The starting design is a 67-residue minibinder set against a copper amine oxidase N-terminal domain-containing protein from Paenibacillus.

Target sequence: MKNRLFTFVALGVILSGTLIYGNFNIGNSTTVLAKSQDIQDMTVQVQHETVYINDLSDLNGELQIKADEIEWYEGEEANTVFVEQEPNAGIDYAPDGYYIVNEQETNETLKIADDATVTVQIYDRTGDIKDIDIQWDEEISLDKFAELYGDTTNMDMSVFPYHLTIENGEVTQIVQQYIP

Starting binder: MKIKIKYKPGIVKRIIKIEKKPKSNTQIWTLEVELENGKIIERKAKIIKKDDEYYNLTQKYEKVEID

Here is the predicted structure of the unmutated complex.
């Protein structure tokens, strides 16, 4: 049987002083034991964060964001968290269909990779606020995203959460989370 | 004064507080919402003020009516 899926947790880092790894082949459980700061060339650090973007700026041709990491829950997890956080509501489900916990506001600066992808769900496509509507999973360029983020005339793009993929410390994917 | 604002999944009873974001036309309204079970909870809505009109950002930009 194959298949088990290798699950890599997208966390920063590795760490440990041993240089032993790769004891199993693909198709079985693979245990990679990395224990050294000296093993940095063999490790791709992939992180996933959900954030509010509090600032998007261009510094010498390099786009960067200031991010406030949040806990985003949906589905049954949101129901569980809602009941824990708001027990006096007297219902057993999250009435919004999601729940956000942001008890410690942070302000992390992250560089955006030049080839990062941006996916949005809703923005001002026409310049008329009455025409704003959802078109799921529209890809746009980084330059377009920066333009939209900087223009709050009809829509402040900072009010939505964003799901980030971060590879080796740089943002490689930005996905807008629509919230009702 | 009567304000009509939608916030599923309930009926908005009143606005408890309005907070204005600096340097933005976005405001955060704290709403008192009555759920189907009759319980009342507080929810926050993001509202855009433009040209003396108000739009609910998270409810498909529906116009908020103010008497």
């Amino acid at each position: 049987m194959k298949n088990r899926l290798f699950t890599f947790v997208a966390l920063g880092v590795i760490l440990s002083g041993t240089l032993i790894y790769g004891n199993f082949n693909i198709g079985n459980s693979t245990t990679v034991l990395a224990k050294s700061q000296d093993i940095q060339d063999m490790t791709v650090q992939v992180q996933h964060e959900t954030v509010y973007i509090n600032d998007l700026s261009d510094l010498n041709g390099e786009l960067q964001i200031k991010a406030d990491e949040i806990e985003w829950y949906e589905g049954e997890e949101a129901n569980t968290v809602f009941v824990e956080q708001e027990p006096n509501a007297g219902i057993d489900y999250a009435p919004d269909g999601y729940y956000i916990v942001n008890e410690q506001e942070t302000n992390e600066t992250l560089k955006i990779a030049d080839d990062a992808t941006v996916t949005v769900q809703i923005y001002d496509r026409t310049g008329d606020i009455k025409d704003i509507d959802i078109q799921w999973d529209e890809e746009i360029s980084l330059d377009k995203f920066a333009e939209l983020y900087g223009d709050t005339t009809n829509m402040d793009m900072s009010v939505f959460p964003y799901h980030l993929t971060i590879e080796n410390g740089e943002v490689t994917q930005i996905v807008q989370q629509y919230i009702p | 004064m009567k304000i009509k604002i939608k916030y599923k999944p309930g009926i908005v009873k009143r606005i408890i507080k309005i907070e204005k974001k600096p340097k933005s036309n976005t405001q955060i309204w704290t709403l008192e919402v009555e759920l189907e079970n009759g319980k009342i909870i507080e929810r926050k809505a993001k509202i855009i003020k433009k040209d003396d009109e108000y739009y609910n950002l998270t409810q498909k930009y529906e116009k908020v009516e103010i008497d």

The binder sits mostly against target loops. Its Arg43 pairs with the target's Glu86 and Asp96, its Tyr7 hydrogen-bonds to Asp96, and its Lys21 and Ser24 meet Asp156. Binder residues from Tyr55 to Tyr61 cover a largely nonpolar surface. All structures and outcomes here are computed rather than measured, so scoring above or below another design is only a prediction about binding.

What happens with P9N+T58S, when the binder's loop residues Pro9 and Thr58 rest on the target's Pro95 and Pro180, respectively? The variant scores above the start and becomes the parent, the design on which further swaps are made. Asn9 keeps the packing and adds a hydrogen bond to the Pro95 backbone, while Ser58 only grazes Pro180. The new bond, which proline cannot donate, is a plausible source of the gain, though neither swap is tested alone.

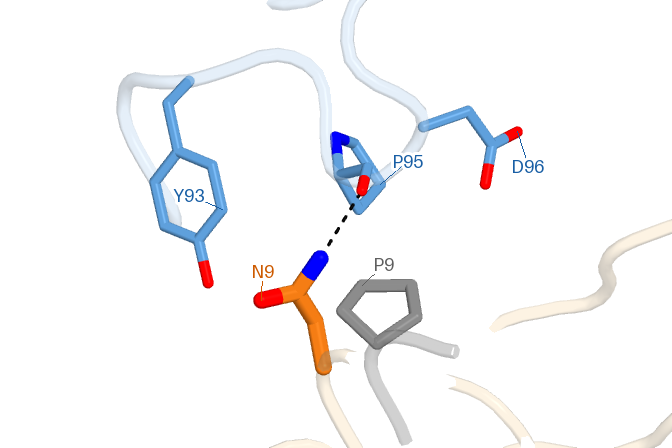
P9N, with the old side chain in gray, the new one in orange, and target Tyr93, Pro95 and Asp96 in blue. Dashes in these pictures mark polar contacts in a single prediction; the text goes by what most predictions agree on, which may be fewer bonds.

How does N37R+Q59H fare, given that loop residue Asn37 bonds to the backbone of target Ala89 and Gly90, while Gln59 has no lasting partner? It scores below the parent. Neither new side chain holds on to the target, which suggests that a short amide fits this stretch of backbone better than a long arginine.

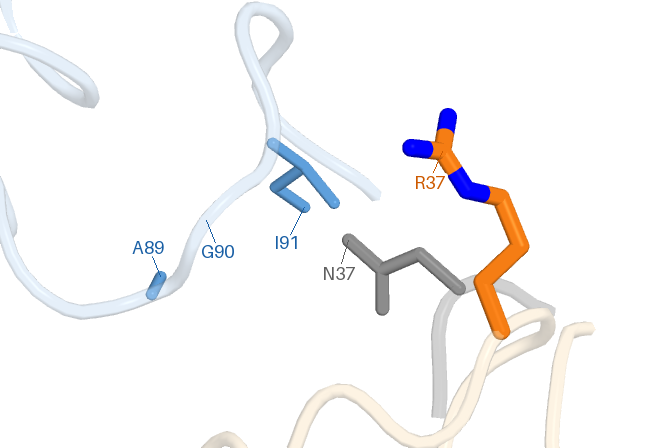
N37R beside target Ala89, Gly90 and Ile91.

The binder's Ser24 bonds to target Asp156 from a loop, and its Arg43 reaches Glu86 and Asp96 from a strand. What does S24Y+R43T do? This round lands far below the parent, with no reliable placement of the binder. Threonine cannot replace the positive charge and tyrosine may crowd the serine's site, so either could be responsible.

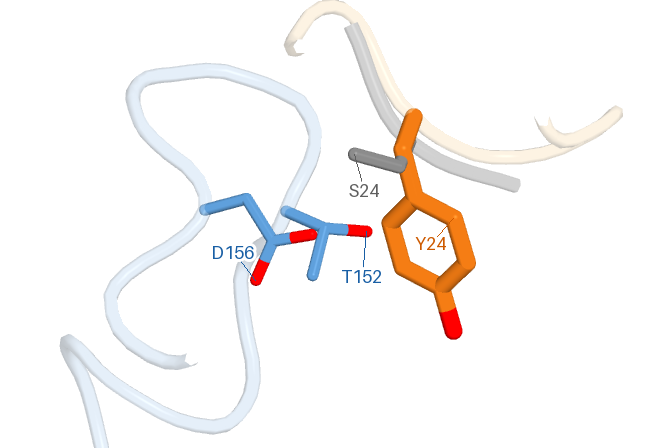
S24Y, overlaid on the parent's pose, near target Thr152 and Asp156.

What about R43I+I48V, which changes the same salt-bridging arginine along with Ile48, a strand residue lying against target Ile129 and Met155? The pair scores below the parent. Its pose is too uncertain to read, but losing the charge beside two acids is again a likely cost, and valine may fill less of the nonpolar patch.

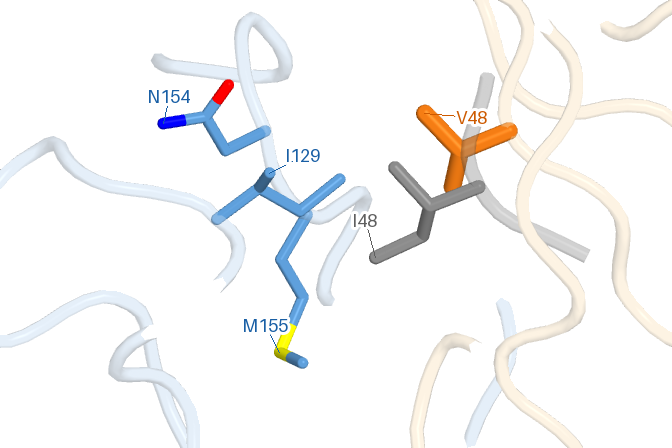
I48V with target Ile129, Asn154 and Met155.

Where does T26R+Y55W fall, if strand residue Thr26 touches target Val159 and Tyr55, on another strand, lies against target Ile129 and Lys130? It falls far below the parent, and no dependable complex emerges. Both replacements are larger, so crowding is a reasonable guess.

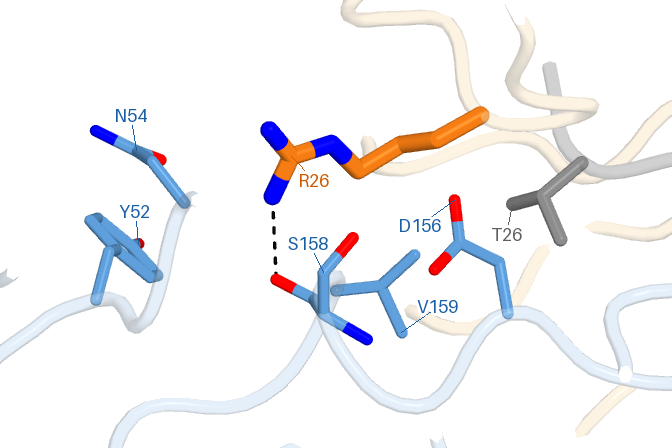
T26R among target Tyr52, Asn54, Asp156, Ser158 and Val159.

And Y7H+Y55A, which replaces both the loop tyrosine bonded to target Asp96 and the tyrosine on target Ile129 and Lys130? The result is below the parent, with the binding arrangement unresolved. Histidine may not reach the acid, and alanine offers little surface for packing.

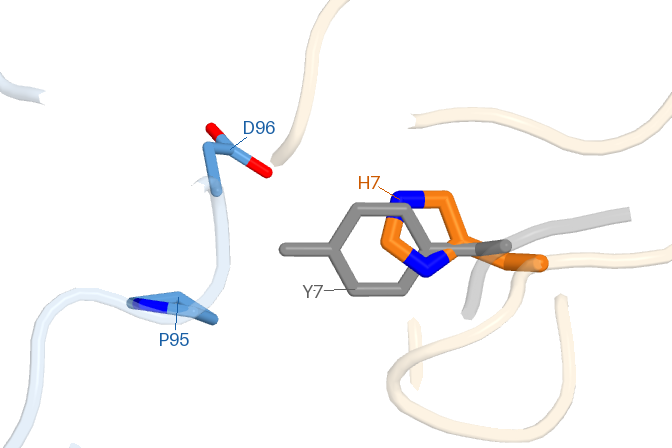
Y7H, overlaid on the parent's pose, by target Pro95 and Asp96.

The binder's Gln59 still lacks a steady partner, while Tyr61, on its last strand, leans on target Ile122 and Ile132. What follows from Q59F+Y61F? It scores far above the parent and takes its place. Phe61 meets the same isoleucines, and Phe59 makes no lasting contact. Shedding a hydroxyl beside nonpolar residues may help, but the contacts do not explain so large a gain.

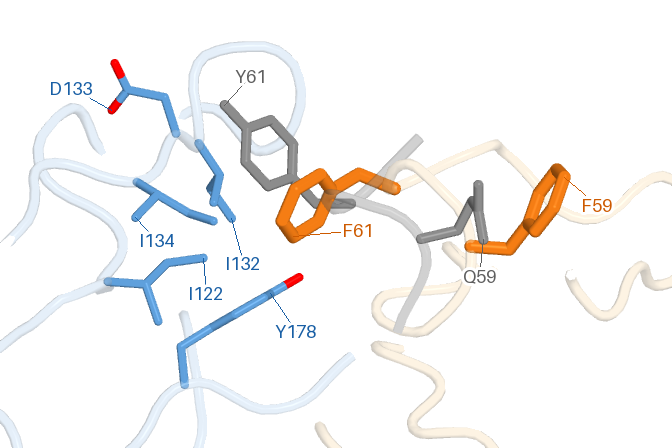
Y61F and Q59F with target Ile122, Ile132, Asp133, Ile134 and Tyr178.

What should we expect of Y7F+S58T, with Tyr7 bonded to target Asp96 and Ser58 now resting on target Pro180? The design drops far below the parent. Phe7 lets go of the target, and the binder's Asn9 loses Pro95, although Thr58 keeps Pro180 and bonds through its backbone to target Tyr178. The tyrosine hydroxyl probably anchors the loop carrying binder positions 7 and 9.

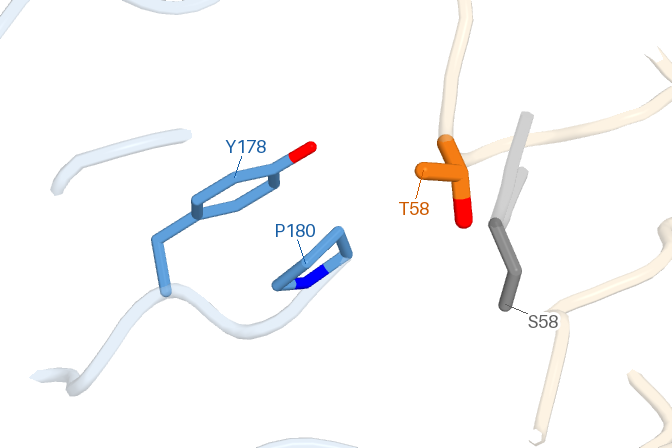
S58T next to target Tyr178 and Pro180.

The binder's strand residue Lys46 lies on target Val159 and Ile179 and bonds to the Pro180 backbone, while its Phe61 covers Ile122 and Ile132. How does K46I+F61N compare? It comes out above the parent, and both swaps carry forward. Ile46 nestles against target Val159, Phe160 and Ile179, and Asn61 bonds to the backbone of target Ile129. A branched hydrocarbon seems suited to the first site and an amide to the second, though their shares cannot be separated.

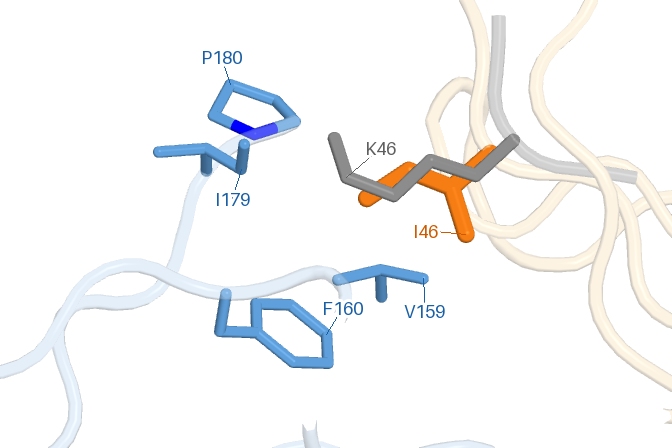
K46I against target Val159, Phe160, Ile179 and Pro180.

What comes of T26Y+N61F, when Thr26 touches target Val159 and bonds to the Asp156 backbone, and Asn61 holds the backbone of target Ile129? This variant scores far below the parent and cannot be placed with confidence. Phenylalanine cannot make the amide's bond, and a second setback with a large residue at position 26 hints at limited room there.

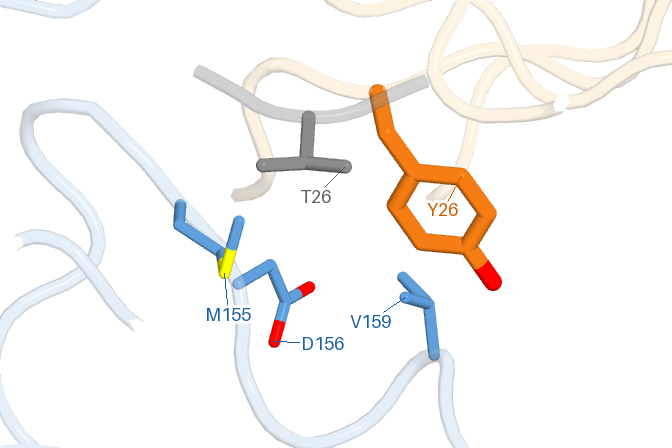
T26Y near target Met155, Asp156 and Val159.

Suppose the swaps are R43I+N61Y, at the arginine bridging target Glu86 and Asp96 and the asparagine bonded to target Ile129. Which way does the round go? It ends far below the parent, and the binder shifts. Ile43 only brushes Asp96, Tyr61 lies on target Ile129 and Lys130, and the binder's Tyr7 and Asn9 lose their hydrogen bonds. The salt bridges appear to hold this whole side in register.

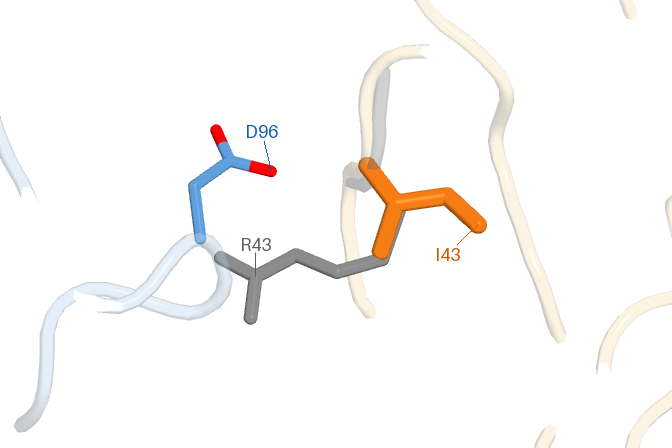
R43I by target Asp96, with the parent binder overlaid on the new pose.

How about K50A+L57H, where strand residue Lys50 touches target Ile129 and loop residue Leu57 touches target Ile122 and Met155? The score is below the parent's. His57 bonds to target Tyr178 in place of leucine's contacts, and Ala50 scarcely reaches Ile129. The added polar contact apparently does not repay the lost nonpolar packing.

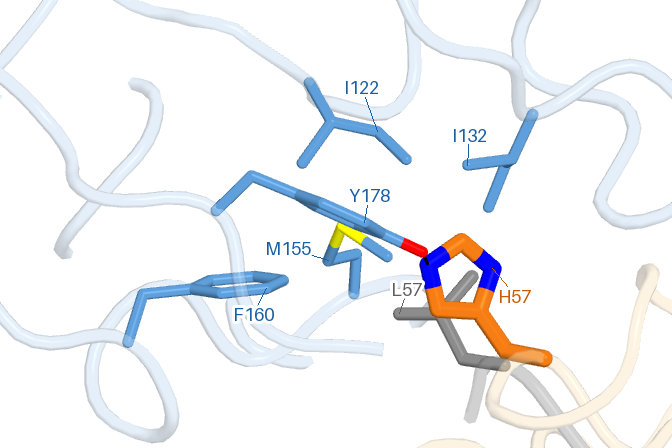
L57H amid target Ile122, Ile132, Met155, Phe160 and Tyr178.

The binder's loop residue Lys21 forms a salt bridge with target Asp156 and bonds to Ser158, while its Phe59 has no stable contact. What does K21L+F59Q bring? It scores above the parent and replaces it. Leu21 rests against Asp156, the restored Gln59 skims target Tyr178, and the binder's Ser24 trades Asp156 for the backbone of Thr152. Binder Asn25 also gains a backbone bond to target Thr153, so the loop's new contacts may outweigh the lost salt bridge.

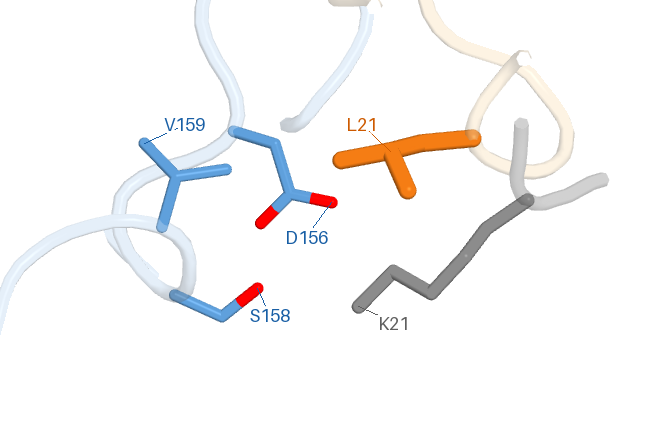
K21L alongside target Asp156, Ser158 and Val159.

What is the effect of I40E+N61Y, if strand residue Ile40 has no regular partner and Asn61 now bonds to the backbones of target Ile129 and Ile132? The pair sits below the parent. Glu40 stays free of the target, and Tyr61 touches both isoleucines but bonds only to Ile129. That loss, and the loss of binder Ser58's bond to target Tyr178, may outweigh a new salt bridge from binder Glu53 to target Lys130.

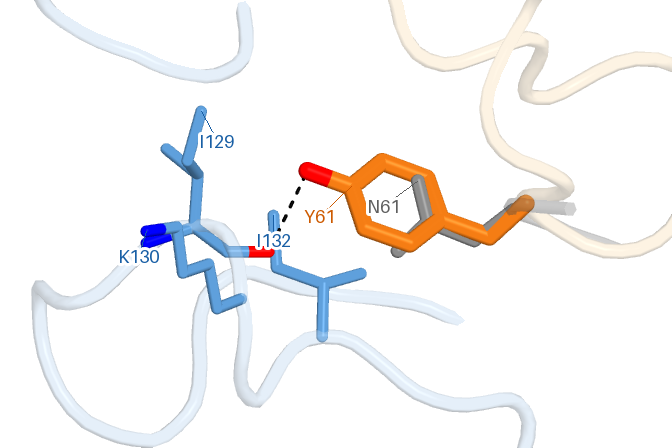
N61Y with target Ile129, Lys130 and Ile132.

Where does K23D+I41H land, with loop residue Lys23 just reaching target Thr152 and Thr153, and strand residue Ile41 resting on target Ala89? It scores far below the parent. Asp23 bonds through its backbone to Thr152, and His41 touches target Pro95 and bonds to Asp96, but the binder's Arg43 loses Glu86. Histidine may be disturbing the arginine's hold on the two acids, and an added negative charge may suit this acidic target poorly.

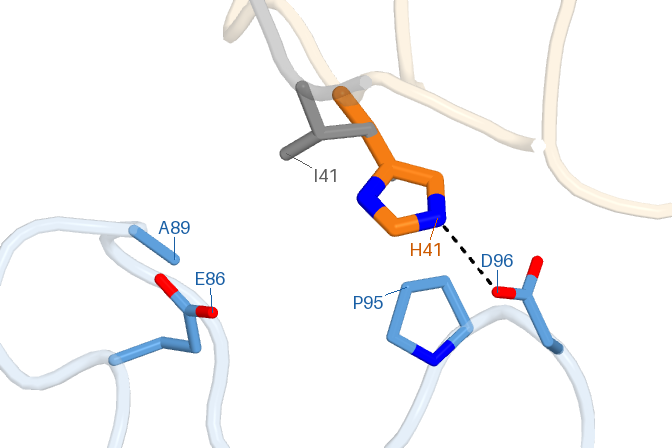
I41H near target Glu86, Ala89, Pro95 and Asp96.

The best design is therefore the parent produced by K21L+F59Q. It differs from the start by P9N+K21L+K46I+T58S+Y61N, scores far above it, and has a confidently predicted interface.

Final binder: MKIKIKYKNGIVKRIIKIEKLPKSNTQIWTLEVELENGKIIERKAIIIKKDDEYYNLSQKNEKVEID

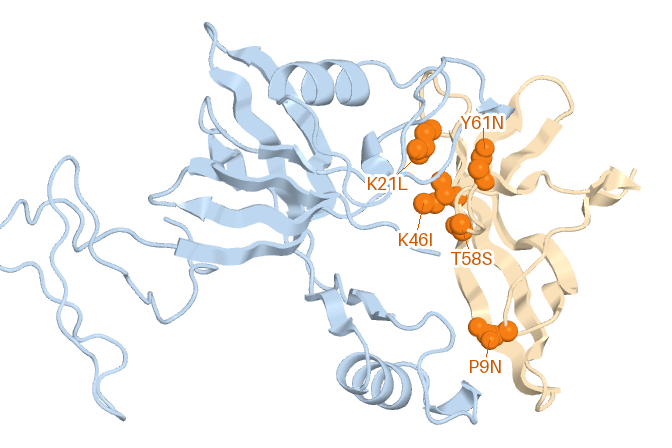
The final complex, with the target in pale blue, the binder in pale orange, and side chains changed from the start as orange spheres.

So what does this target want from a binder? Because the swaps come in pairs, preferences at single positions remain inferences. The predictions favor Arg43 between the target's Glu86 and Asp96, supported by the hydroxyl of binder Tyr7 and a hydrogen-bond donor at position 9. They favor nonpolar side chains at binder positions 41, 46, 48 and 57, facing target Ala89 and the surface formed by Ile129, Met155, Val159, Phe160 and Ile179, with binder Tyr55 kept alongside. Compact polar residues suit positions 24, 26, 37 and 61, where they reach the target's backbone, while serine serves at 58 and leucine can replace lysine at 21.

The predictions disfavor designs that remove the charge at 43 or the hydroxyl at 7, put bulky residues at 24 or 26, or exchange nonpolar packing at 41 or 57 for histidine. An extra hydrogen bond seems to be worth little when it unsettles the contacts around it.